# A minibinder interface on a SpoVT-AbrB domain protein

The target is a SpoVT-AbrB domain-containing protein from a Deltaproteobacteria bacterium, and the binder is a helical protein of 68 residues.

Target sequence: MKGKDNLHRPKVFGSTTVGPRGQVVIPVNARRELGIDIGTTLLVFEALAGQGLALLKVDAIEQMMSMVSQHLNEFEKLVKDYKSPKATSGKGRAD

Starting binder: SEEESEELVERIRKLAKEIIKALEKKSKSKAVKKFLKEMKKALKSGSPETIIFVLFQLLAIFFIAANQ

This is the structural model for those sequences.
């Protein structure tokens, strides 16, 4: 499935190594493609139950809110269906 | 508007709680249960930014669990 909306396929921008003061260099191709410039604030979140970090632009939270809002009915249905055998809920809508 | 934003955040909080319930039912891991307890705490008192990121983390875990 190709996600052309807000669900991009992840890509590897390379690697980075933690320096003596805990600094990391964000690869230049990642900075260029994601619009991470000098002065960009990144929120740093724990990811994968403590196995990693997620660095998110502040406005990415706003974009997450918009994406979740747009598909909220679908997510609600998926969770209901996961918890029980096929539900007769009428809330589903095709994309 | 402020009313639409509050309704959206509340729906997101409820969805996150439902995901937590589903994951708690399926997991016996003490580490997972501790993580889910912290997520419940964050949903109760967190800012909208925290709540949306908590939901995003829960969705990622949920899709991994559902795909197993």

The target's site combines a largely hydrophobic helical face, from I61 to K83, with strand residues F45–A47, A54 and L56 and the loop L48–G50. All structures and outcomes here are computed, and none is measured. Each candidate carries replacements in the best binder so far, the incumbent, and is compared with it. The starting binder has no reliably modelled position on the target.

## The loop and neighbouring strand

For Q57E, the result is a gain in predicted binding over the starting binder. The complex now takes a defined shape, with E57, in binder helix 3, hydrogen-bonded to the backbone of target L48. A carboxylate is a stronger acceptor than glutamine's amide, which may help fix the binder against the loop. Q57E is carried forward.

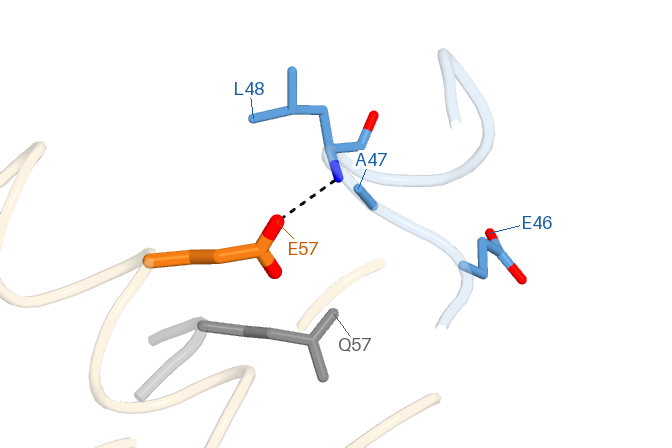
Q57E beside target E46, A47 and L48, with the old side chain gray, the new one orange and target residues blue. These views use one predicted model apiece and draw its polar contacts as dashes; the text counts only contacts that most of the models share.

Upon T50V, the complex is predicted to form about as readily. Threonine and valine alike only graze target F45 from helix 3, so removing the hydroxyl probably matters little. A new contact between binder M39 and target A49 brings no clear benefit, and the incumbent stands.

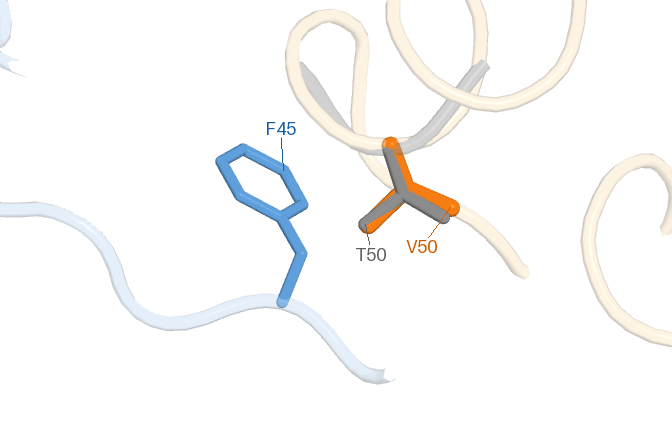
T50V near target F45.

## The helical face

The candidate containing I12M/I52V is predicted to bind far more loosely. In the incumbent, I12 of helix 1 rests on target V68, and I52 of helix 3 on target M64 and M65. The candidate has no dependable placement. A more flexible chain at 12 or a shorter one at 52 could weaken this packing, but the pair does not separate them.

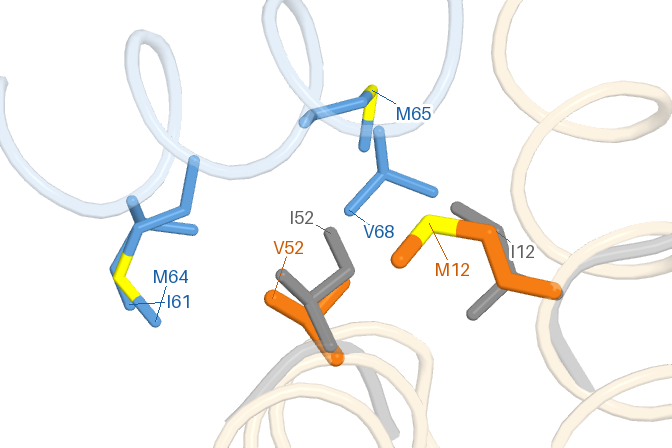
I12M/I52V laid onto the earlier design's pose, with target I61, M64, M65 and V68.

If we introduce F62I, we see much looser predicted binding. The helix 3 ring lies against target L78, V79 and Y82, and without it no convincing complex emerges. Isoleucine is also hydrophobic, but probably lacks the reach and flat surface to cover this patch.

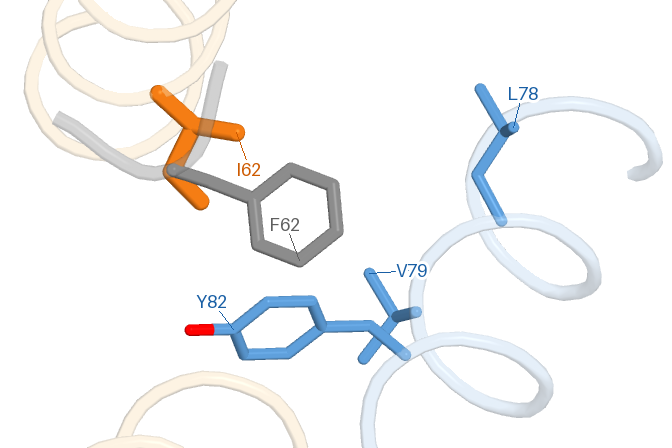
F62I laid onto the earlier design's pose, with target L78, V79 and Y82.

For A22I/A31M/I61F, the computed verdict is worse, and the binder's position becomes uncertain. Binder A22, in helix 1, sits against target Y82 and K83, where isoleucine may be too bulky. Binder A31 (helix 2) and I61 (helix 3) make no lasting target contact, although enlarging them could disturb the fold.

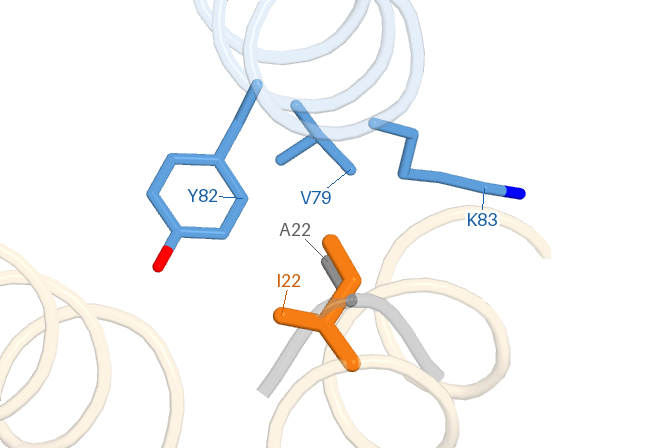
A22I, one of the replacements, with target V79, Y82 and K83.

## Across the loop, strand and helical face

With the incumbent as baseline, F35V/L55Y sharply lowers predicted affinity. F35 in helix 2 covers target L48 and A49, while L55 in helix 3 meets target V68. The candidate finds no settled arrangement. Valine may leave the loop uncovered, or tyrosine may bring a hydroxyl into nonpolar surroundings.

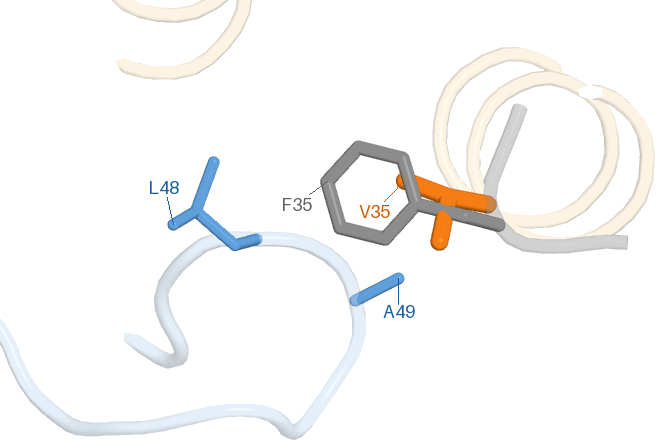
F35V beside target L48 and A49.

For E49A/L55F/A66I, all in helix 3, the result is a gain in predicted binding. Binder A49 keeps glutamate's contacts with target F45 and I61, without placing a charge beside them. F55 retains target V68 and also reaches F75, while I66, like the alanine before it, touches target Y82. Better hydrophobic coverage is a plausible cause, though no replacement can be credited alone. This candidate becomes the incumbent.

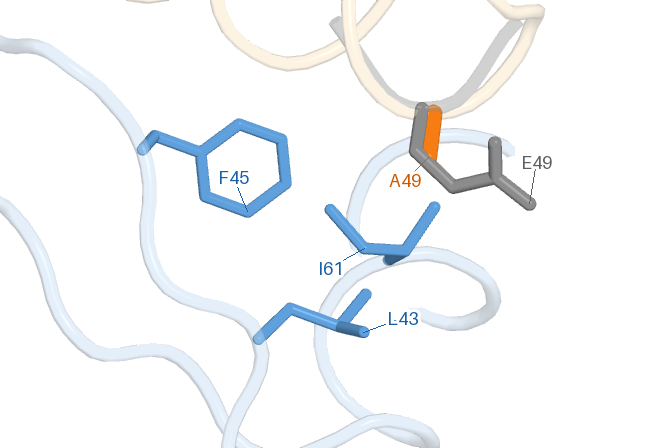
E49A with target L43, F45 and I61.

Upon A22V/E57M/L59Y, the complex is predicted to form far less readily, and its geometry is unresolved. Methionine cannot reproduce the hydrogen bond from E57 to the backbone of target L48. The other replacements enlarge binder A22, against target Y82 and K83, and L59 of helix 3, against target F75. Any of them could contribute.

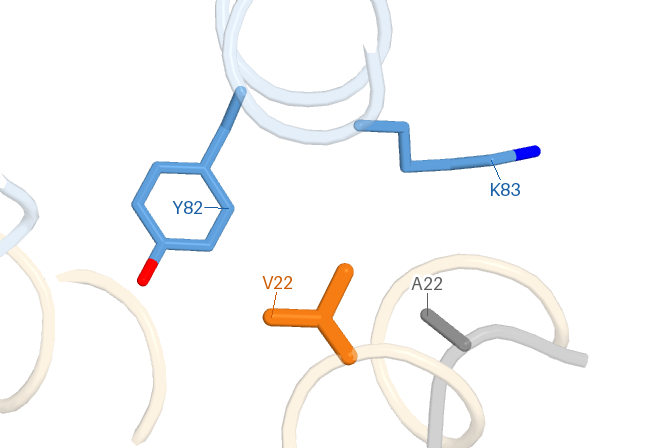
A22V beside target Y82 and K83.

## The methionine patch and K83

The candidate containing I52V alone is predicted to bind much more loosely. V52 meets target F45 instead of M64 and M65, and binder F55 loses target F75. Removing a single methyl group seems to shift how helix 3 is seated.

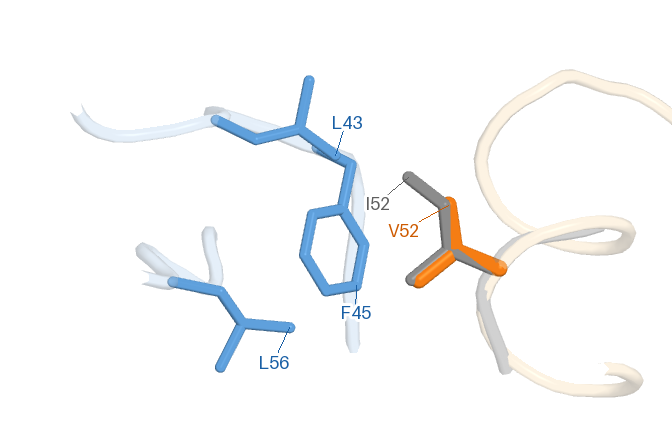
I52V with the old binder laid onto the new pose, showing target L43, F45 and L56.

If we introduce E18Q, predicted binding becomes far looser, with no trustworthy placement. E18 in helix 1 forms a salt bridge with target K83. Glutamine is similar in size but neutral, which suggests that the charge is what matters.

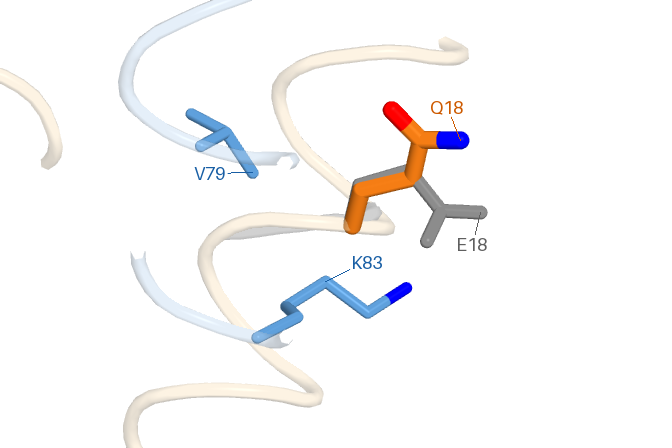
E18Q laid onto the earlier design's pose, with target V79 and K83.

## The loop rim and hydrophobic centre

For E38R/F63L, the computed verdict is far better. E38 in helix 2 merely rests on target A49. R38 forms a salt bridge with target E46, donates a hydrogen bond to the A49 backbone, and lies along A49 and G50. The charge reversal plausibly suits this acidic neighbour. In helix 3, F63 contacts target F75 and L78, whereas L63 only brushes L78, which binder I66 now reaches. Arginine offers the more obvious explanation but is not tested alone. Both replacements enter the incumbent.

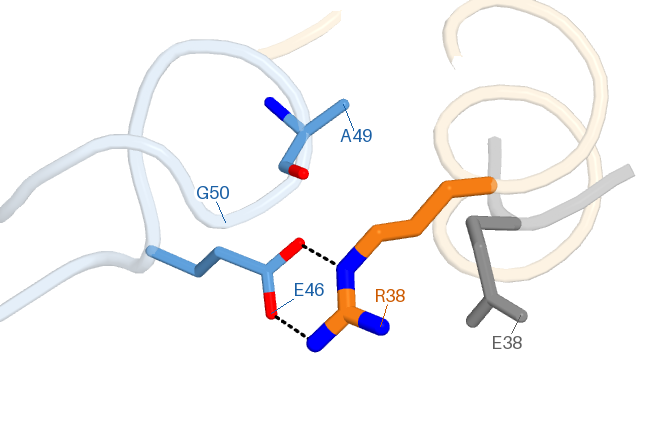
E38R with target E46, A49 and G50.

Against this new baseline, I52V again lowers predicted affinity greatly. This time valine keeps target M64 and M65, although binder R38 loses target G50. These contacts hardly explain so large a loss, but both tests of the lone replacement favor isoleucine.

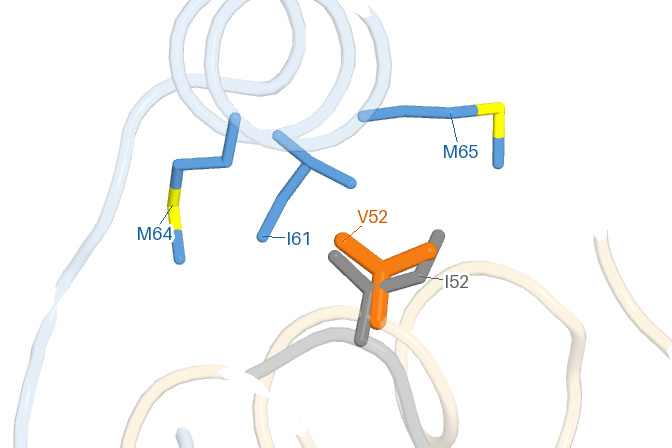
I52V with target I61, M64 and M65.

For I12M/A22I/R38A, the result is a large loss in predicted binding. Binder M12 adds target M65 to its V68 contact, and I22 still meets target Y82 and K83. A38, however, gives up the salt bridge and hydrogen bond and scarcely reaches target A49, while binder F55 loses target F75. This fits an important role for arginine without isolating it.

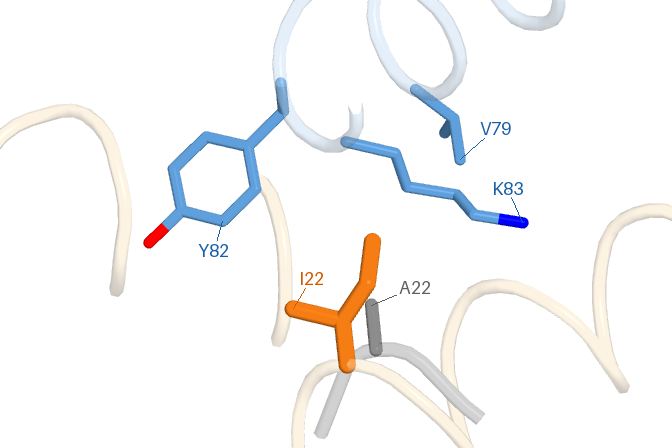
A22I, one of the replacements, beside target V79, Y82 and K83.

## Along the target helix

Upon F56K, the complex is predicted to form much less readily and has no well-defined structure. F56 in helix 3 nestles against target M64, M67 and V68. Lysine removes the ring and probably pays heavily to bury a charge among these nonpolar side chains.

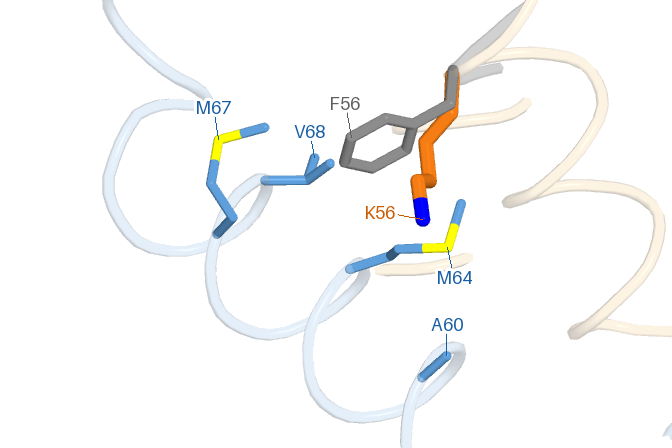
F56K laid onto the earlier design's pose, with target A60, M64, M67 and V68.

The candidate containing S5N is predicted to bind about as tightly. Both small polar residues, near the start of helix 1, only skim target M65, so the position appears peripheral. The incumbent is retained.

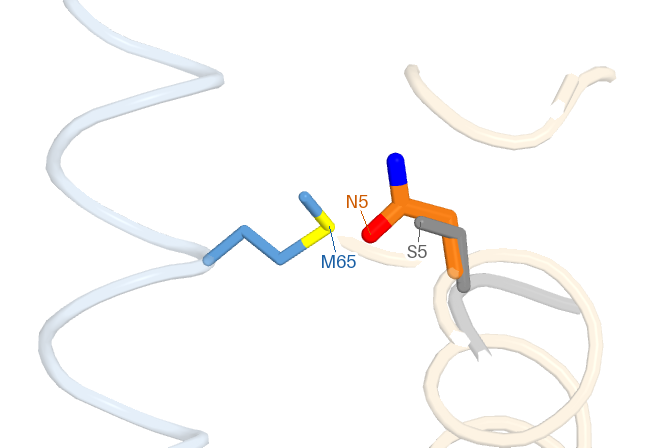
S5N near target M65.

If we introduce E18A/A22G/L59K, predicted binding is far looser. Binder A18 loses the salt bridge to target K83 and grazes L72, while G22 leaves target Y82 and K83 for a faint contact with F75. K59 lies on target M64 and V68 instead of F75. Binder F55 and I66 also lose target F75 and L78, respectively. The binder appears displaced, perhaps through the combined effects of a lost charge pair, a helix-weakening glycine and a lysine on a hydrophobic surface.

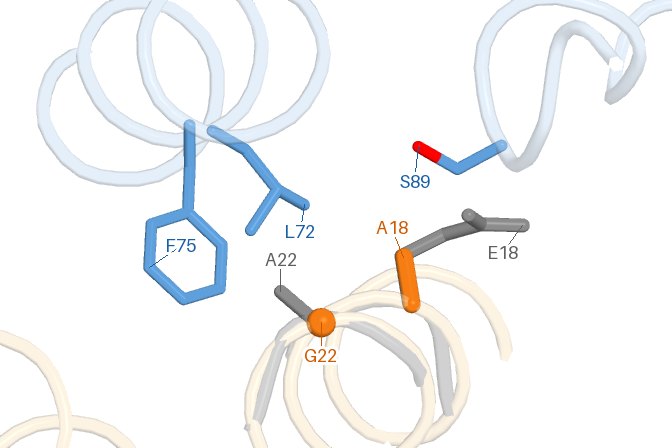
E18A and A22G with the old binder laid onto the new pose, showing target L72, F75 and S89.

## What the target wants from a binder

The best design carries E38R/E49A/L55F/Q57E/F63L/A66I. Its predicted binding is far better than that of the starting binder, and its interface is modelled with confidence.

Final binder: SEEESEELVERIRKLAKEIIKALEKKSKSKAVKKFLKRMKKALKSGSPATIIFVFFELLAIFLIAINQ

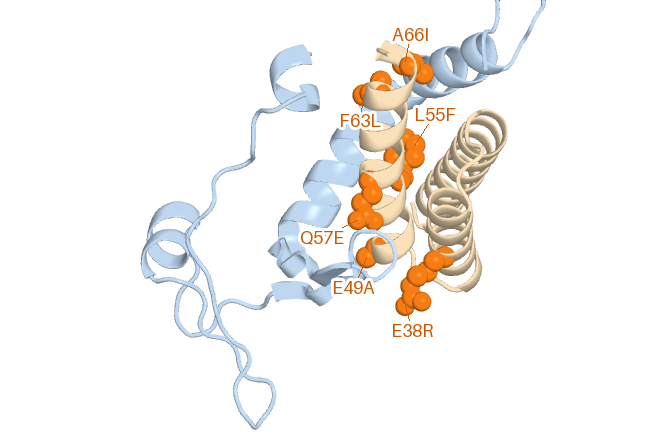
The final complex, with the target pale blue, the binder pale orange and side chains that differ from the start as orange spheres.

The predictions favor a hydrophobic helix 3 laid along the target's helical face. Single replacements support isoleucine at binder position 52 against target M64 and M65, and phenylalanine at 56 against M64, M67 and V68 and at 62 against L78, V79 and Y82. Binder A49, F55, L59 and I66 extend this surface, with evidence only from combinations, as does A22 in helix 1. Binder F35 covers the loop. Binder F53 covers the strands, and L8, L15 and I19 line the helical face, though these last four are never varied.

Around this core, the predictions favor matched polar groups: glutamate at binder 57 for the target L48 backbone, glutamate at 18 for target K83 and, probably, arginine at 38 for target E46 and the loop. Binder R11, also untested, pairs with target N73 and E76. Positions 5 and 50 tolerate the conservative replacements tried. The changes to avoid are shortening I52, removing the ring of F62, placing lysine in the hydrophobic centre and neutralizing E18.